User: The target is the redox-sensing transcriptional repressor Rex, from unclassified Candidatus Omnitrophota.

Target sequence: MHKEKIPKTTIYRLALYLRTLEKVAREKKVFISSQEMGKLCGVDSAQLRKDLSYFGQFGEVGRGYNVSILITNLKKILKLHRRVWKVALAGVGHLGTALLSYRGFREAGFDICCAFDSDPQKIGKKIQRVKIYSHKKMREVILKHRIKIGIIAVPPESAPDVAEKMVSAGVKALLNFAPVRLSFSSSVIVKNVDLSTELLSLPFYLKC

Starting nanobody, numbered sequentially: EVQLVESGGGLVQAGGSLRLSCVASGIILSLILVAWYRQPPGNERDWVATIWKTSTHYADSVKGRFTVSRDNAKNTLYLQMNSLEPEDTATYYCWDNDDDIWGQGTLVTVSS

The predicted pose of the binder on its target:
């Protein structure tokens, strides 16, 4: 069966399912129903079943999903089963420093292996064993390590130039924390994360 | 299936020149980032030169001596190596960034 066009929101939810299943596995649960998994993920169980159906039949009638088998299959679908993805970080300010210190990325299969900044006082130093390079060395370092994923944590005025430099060095996926929307051709995936926009949406749901 | 085949390596005296070729099939080189890398004996594979669209970039150790180019009609990547030094001795590989695929390599030996 050839796959239908898979919604981007399905791919995002698969990542959510994997994180949830890994927590459930640490609690030594062997099987989980789509209803229970949906409650833990905040996703309707029918949506969860549909998302998984794009990639095959994973459930067992009357038992739900085998947790360890589903984790293994989700890792294969998300391309996490054979490698740790190298990541380049641009911008070692407060946010960049926190990202370098966050252990959850490594546990999820991502290794921030190099960082870039323009501040001479930061260049050459290490944070959490990650060397900080000049942005002038960005192409060389990215190409040396053949890095495909970049994180943008520079000020908004610098973000477009930094992103273009990363893409010109072979980066195919960007996680952008700068408060400016970045976009590229269809061959480069950009996830724009604007914390202010997330916060601005919350009062809608409050009673006043 | 994407395949990359390097050729043009050999023995050359220091100061000499060589041109390496990388013929691609199953992919159109003008649409992707392609690069040359080299692996000196007993060492890690190092980046040499990159071409993407019309932009070219070089490692500091080869700037001014090496030129990367692409013939779109022949779907072939070239590396022109001039003023060769013994330190340029390595197996040279072409690399397809999009597919993360390497050629088999071509050996360049620069004698003093």
């Amino acid at each position: 069966m050839h796959k239908e066009k898979i919604p981007k929101t399905t791919i995002y939810r698969l990542a959510l399912y994997l994180r949830t299943l890994e927590k459930v596995a640490r609690e030594k649960k062997v099987f989980i129903s789509s209803q229970e998994m949906g409650k833990l993920c905040g996703v309707d169980s029918a949506q969860l079943r549909k998302d998984l159906s794009y990639f095959g039949q994973f459930g067992e009638v009357g038992r739900g999903y085998n947790v360890s088998i589903l984790i293994t299959n989700l890792k294969k679908i998300l391309k996490l089963h054979r490698r740790v993805w190298k990541v380049a970080l641009a911008g070692v300010g407060h946010l960049g420093t926190a990202l370098l210190s966050y252990r959850g990325f490594r546990e999820a299969g991502f290794d921030i292996c190099c960082a870039f900044d323009s501040d001479p006082q930061k260049i050459g130093k290490k944070i959490q064993r990650v060397k900080i390079y000049s942005h002038k060395k960005m192409r060389e370092v990215i190409l040396k390590h053949r890095i495909k994923i970049g994180i943008i944590a520079v000020p908004p005025e610098s973000a477009p130039d930094v992103a273009e430099k990363m893409v010109s060095a072979g980066v195919k996926a960007l996680l952008n924390f700068a408060p400016v929307r970045l976009s590229f051709s269809s061959s480069v995936i950009v996830k724009n994360v604007d914390l202010s926009t997330e916060l601005l949406s919350l009062p809608f749901y409050l009673k006043c | 299936e994407v395949q990359l085949v390097e050729s043009g390596g050999g023995l050359v005296q220091a100061g000499g020149s060589l041109r390496l070729s990388c013929v691609a099939s199953g992919i159109i080189l003008s649409l992707i980032l392609v690069a040359w890398y080299r692996q000196p004996p007993g060492n890690e594979r190092d980046w040499v030169a990159t071409i993407w669209k019309t932009s070219t970039h070089y490692a500091d150790s080869v700037k001014g001596r090496f030129t990367v180019s692409r013939d779109n009609a022949k779907n072939t990547l070239y590396l022109q190596m001039n003023s060769l030094e013994p330190e340029d001795t390595a197996t040279y590989y072409c690399w397809d960034n999009d597919d993360d695929i390497w050629g088999q390599g071509t050996l360049v030996t620069v004698s003093s």

Reply: All structures and binding outcomes here are computed predictions, and none has been measured.

User: The first trial pairs W95E and N97Q in the binder's CDR3. W95 lies against target R146 and K148. N97 contacts K148 and G170, hydrogen-bonding through its own backbone to K148 and also to G170's backbone. Would the variant hold on more firmly?

Reply: No, far less firmly, the prediction says. No reliable bound arrangement emerges. Losing the broad ring or lengthening the amide could be responsible, but the mutations aren't separated.

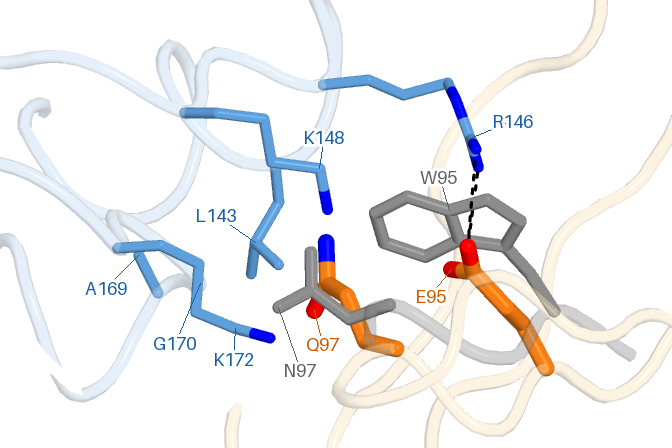
W95E and N97Q near target R146, K148 and G170, with old side chains gray, new ones orange and target residues blue. These views use one predicted model apiece and draw its polar contacts as dashes; a bond that most other predictions lack is treated as absent in the text.

User: Binder I32, in CDR1, has no consistent target contact. Is I32V likely to gain or lose affinity?

Reply: Likely neither. V32 makes no consistent contact either, which may explain the tolerance, although binder W52 loses touch with target S168. The starting design remains the running best.

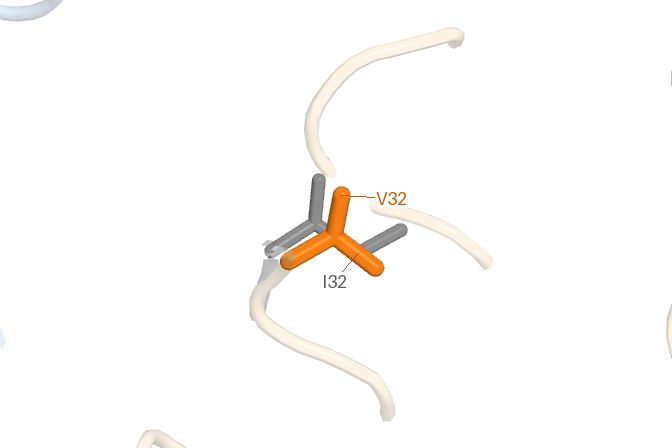
I32V, with no target residue close enough to draw.

User: D100, in CDR3, only grazes target R83, R146 and K148. Does D100Y make a better or worse binder?

Reply: A far worse one, as modelled, with no dependable placement. All three neighbours are positive, so aspartate may supply an attraction that needs little direct contact.

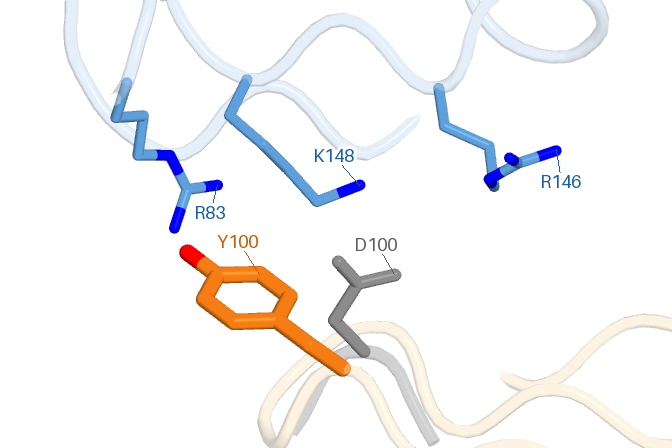
D100Y beside target R83, R146 and K148.

User: Next is N97Y, replacing the asparagine bonded to target K148 and G170. Does it strengthen, weaken or preserve binding?

Reply: It weakens it greatly, by this estimate, and the complex becomes uncertain. Asparagine probably fits closely against the target's backbone in a way the large ring cannot copy.

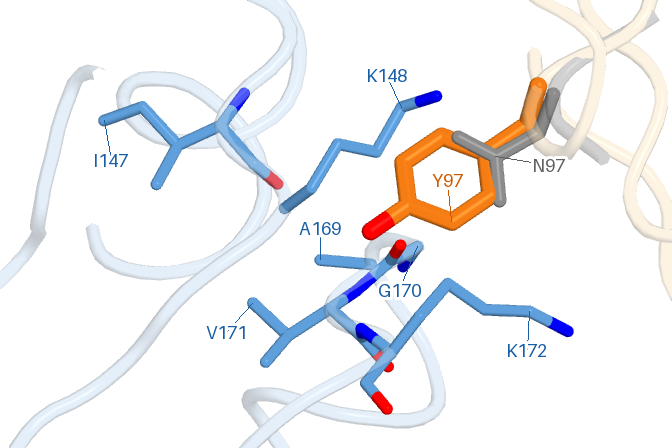
N97Y laid onto the earlier design's pose, near target K148, G170 and K172.

User: L33, in CDR1, rests on target A169, while CDR3's D98 forms a salt bridge with target K172. Is the L33V and D98N variant tighter or looser than the running best?

Reply: Much looser, in the prediction, with no convincing binding mode. Valine shortens a hydrophobic contact and asparagine removes a charge, so either could be costly.

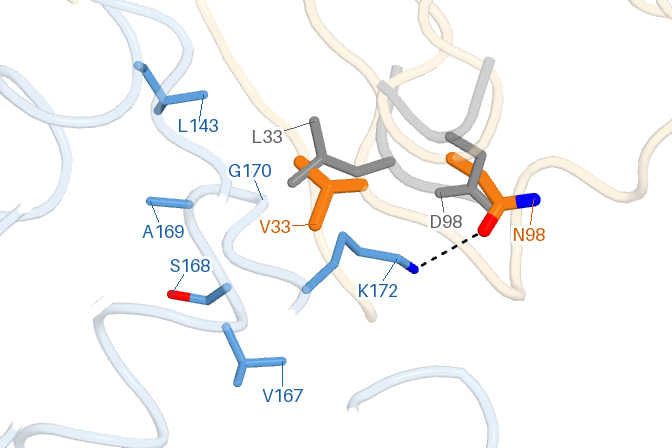
L33V and D98N near target A169 and K172.

User: Does D100Q, at the edge of target R83, R146 and K148, weaken binding?

Reply: Yes, it is predicted to weaken it sharply, leaving the placement unresolved. Glutamine is polar and smaller than tyrosine, so the shared problem looks like lost negative charge more than bulk.

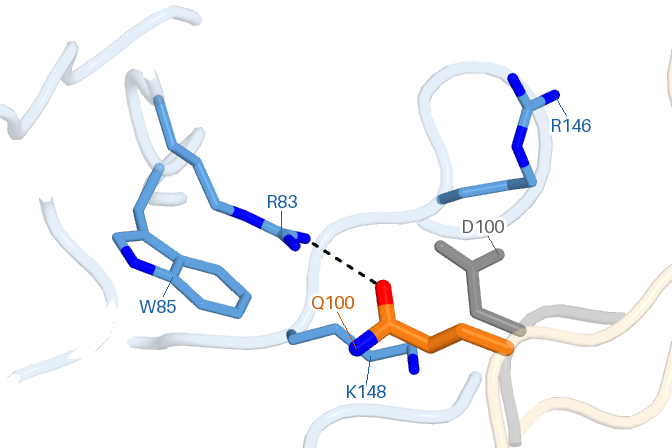
D100Q near target R83, W85, R146 and K148.

User: N97G removes the side chain against target K148 and G170, and D98E lengthens the acid paired with K172. Together, would they give a firmer hold?

Reply: No, a far weaker hold is predicted, without a trustworthy complex. Glycine may loosen the loop, or glutamate may misplace the charge, but this trial can't distinguish them.

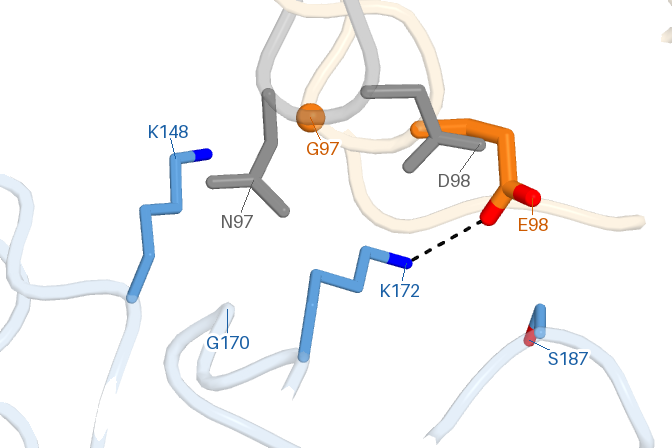
N97G and D98E near target K148, G170 and K172.

User: Is L33R, replacing the leucine on target A169, likely to gain or lose affinity?

Reply: Likely to lose a great deal, and no clear pose remains. A long, charged side chain probably suits alanine's small nonpolar surface poorly.

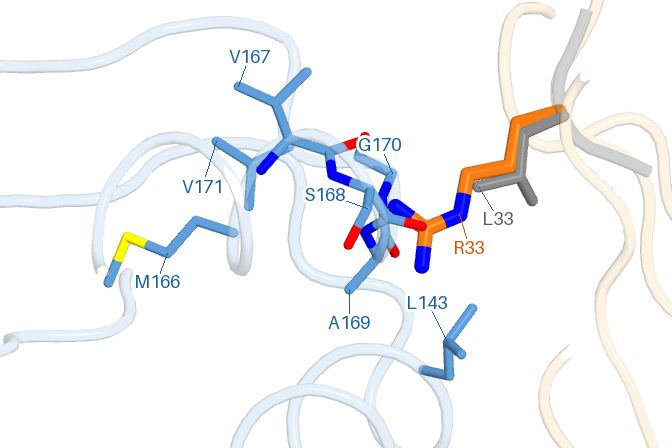
L33R laid onto the earlier design's pose, near target L143, S168 and A169.

User: L31, in CDR1, makes no lasting target contact, and H57, in CDR2, leans on target R139. Do L31K and H57Y make a better or worse binder?

Reply: A better one, as modelled, and this becomes the running best. Y57 keeps R139 and also reaches target S168, while K31 has no lasting contact. The larger ring is a plausible cause, but neither mutation is tested alone.

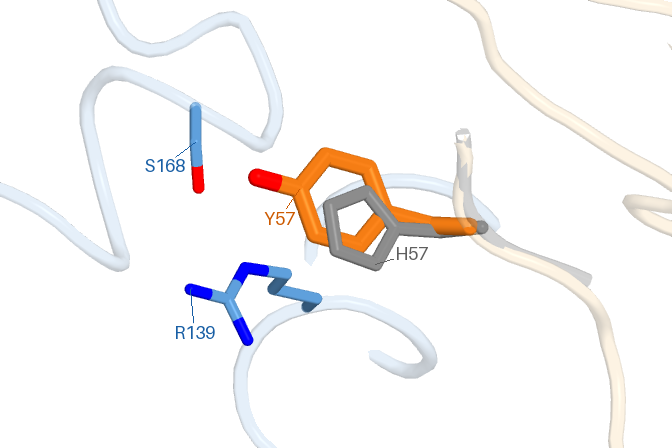
H57Y beside target R139 and S168.

User: On that background, L33E changes the contact with target A169, and N97S the contact with K148 and G170. Is binding strengthened, weakened or preserved?

Reply: Greatly weakened, by this estimate, with no reliable docking. Glutamate brings charge to a nonpolar contact, and serine may fall short of asparagine's partners. Either might suffice.

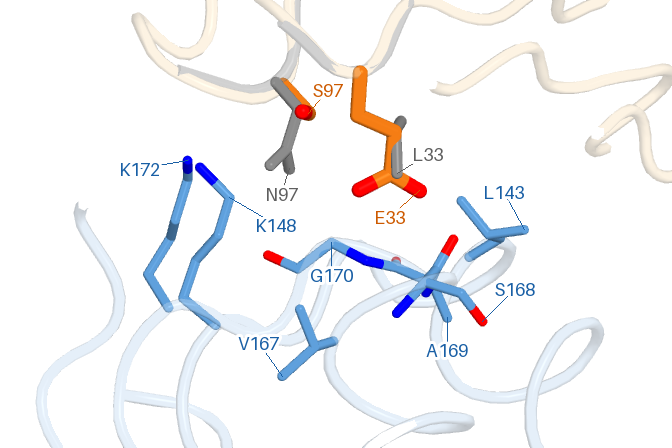
L33E and N97S laid onto the earlier design's pose, near target K148, A169 and G170.

User: N97D alters the residue bonded to target K148 and G170, and D98Y replaces K172's salt-bridge partner. Tighter or looser than the running best?

Reply: Far looser, the model suggests, and how it would sit is unclear. Aspartate has asparagine's shape but lacks its side-chain hydrogen-bond donor, and tyrosine cannot form a salt bridge. Their separate costs are unknown.

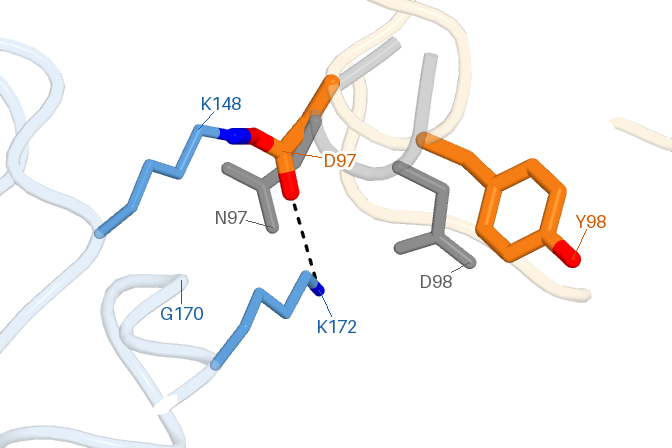
N97D and D98Y near target K148, G170 and K172.

User: Does L33V alone, shortening the side chain on target A169, weaken binding?

Reply: Yes, severely in the prediction, with no settled pose. Even a smaller hydrophobic residue fares badly, so leucine's reach and shape seem to matter. This could also account for the earlier result with D98N.

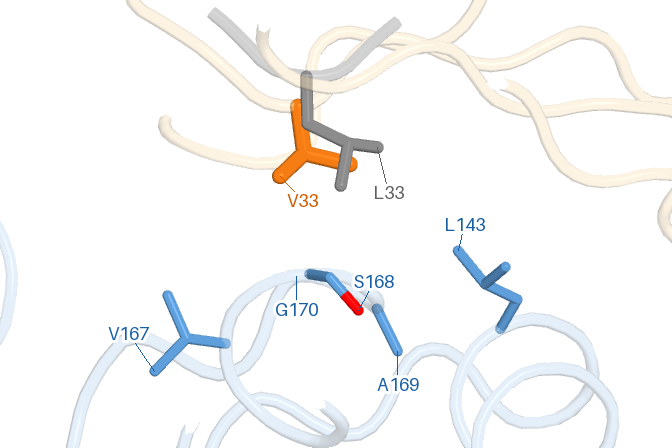
L33V near target L143, S168 and A169.

User: With N97H at the contact with target K148 and G170, would the binder hold more firmly?

Reply: No, it is expected to hold far less firmly, and no credible complex forms. Histidine can donate hydrogen bonds, but its ring presumably cannot match asparagine's geometry.

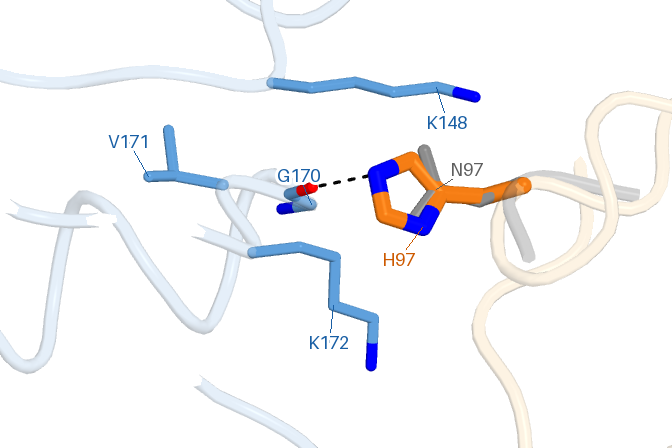
N97H near target K148, G170 and K172.

User: W52, in CDR2, sits against target S168. Is W52N likely to gain or lose affinity?

Reply: Likely to gain, and it joins L31K and H57Y in the running best. N52 hydrogen-bonds to S168's backbone, while binder Y57 loses its S168 contact. A small polar group seems to suit this helix end better than a bulky ring.

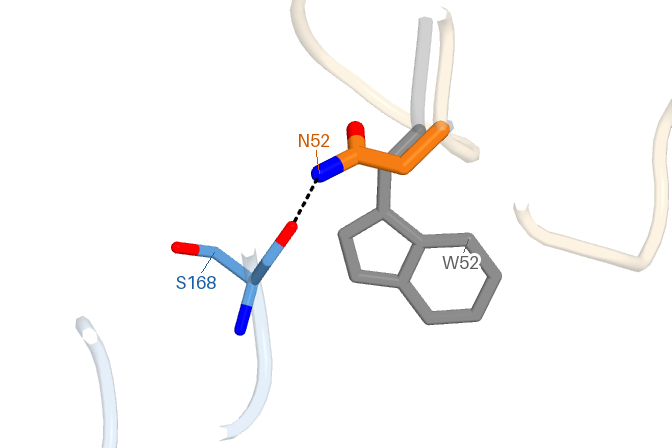
W52N beside target S168.

User: Binder Y57 now touches just R139 on the target. Does Y57W make a better or worse binder?

Reply: A worse one, as computed. W57 contacts both R139 and S168, and binder L33 picks up target L143, so the contacts don't explain the decline.

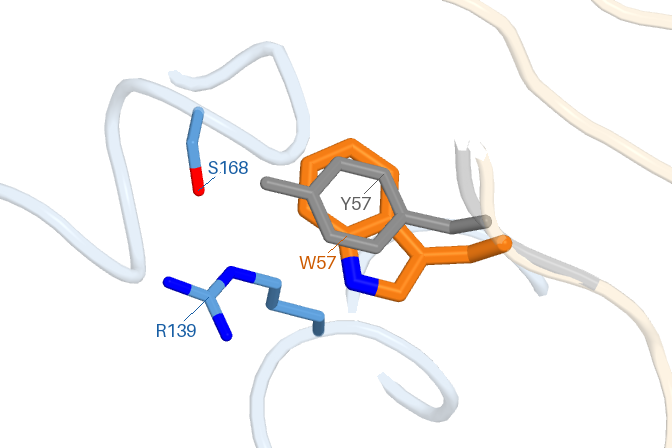
Y57W beside target R139 and S168.

User: Does Y57F, removing the hydroxyl from the ring on target R139, strengthen, weaken or preserve binding?

Reply: It preserves it, by this estimate. F57 touches target R139, L143 and S168 with no clear benefit, and the hydroxyl appears dispensable. The running best keeps Y57.

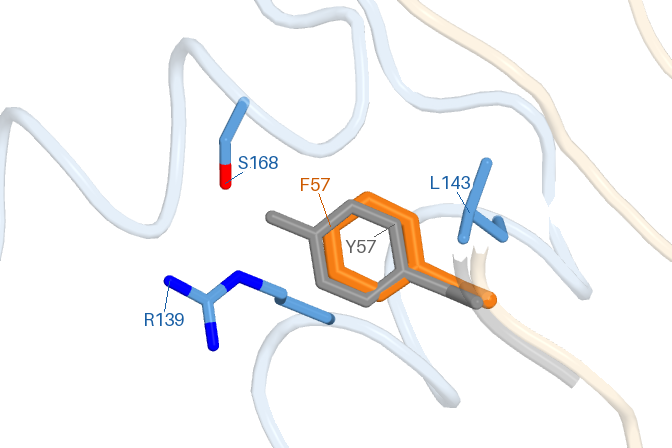
Y57F beside target R139, L143 and S168.

User: Which design is best overall, and what does this target want?

Reply: The best carries L31K, W52N and H57Y. It is predicted to bind far better than the start, with a confidently modelled interface.

Final sequence: EVQLVESGGGLVQAGGSLRLSCVASGIILSKILVAWYRQPPGNERDWVATINKTSTYYADSVKGRFTVSRDNAKNTLYLQMNSLEPEDTATYYCWDNDDDIWGQGTLVTVSS

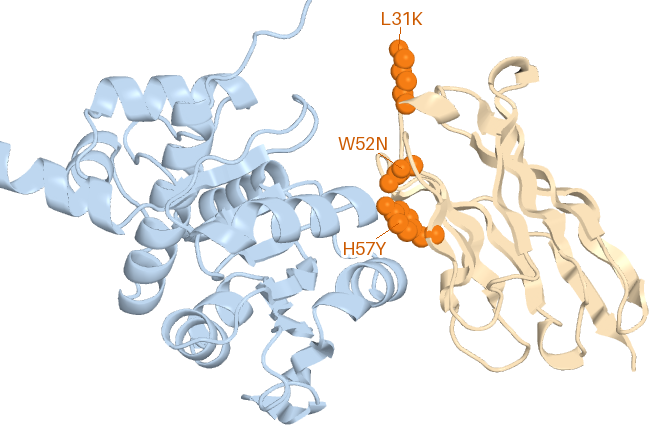
The final complex, with the target pale blue, the binder pale orange and changed side chains as orange spheres.

The predictions favor keeping leucine at binder position 33 against target A169, asparagine at 97 against K148 and G170, and aspartate at 100, which forms a salt bridge with R83 in the final model. They also support retaining W95 on target R146 and K148, and D98 paired with K172, though neither is mutated alone.

The binder's framework supplies further contacts, all untested. Y37 hydrogen-bonds to the backbone of target L143, W47 covers E140 and L143, and W102 meets R146. D60 pairs with target K137, although it also lies near the like-charged E140.

In CDR2, the predictions favor a small hydrogen-bonding residue, asparagine, at 52 for target S168's backbone, and tyrosine or phenylalanine at 57 against R139. They argue against tryptophan at either position, shortening or charging L33, replacing N97 and neutralizing D100. Extra contacts alone do not guarantee better predicted binding, and a lightly touching acid can matter greatly beside this target's positive residues.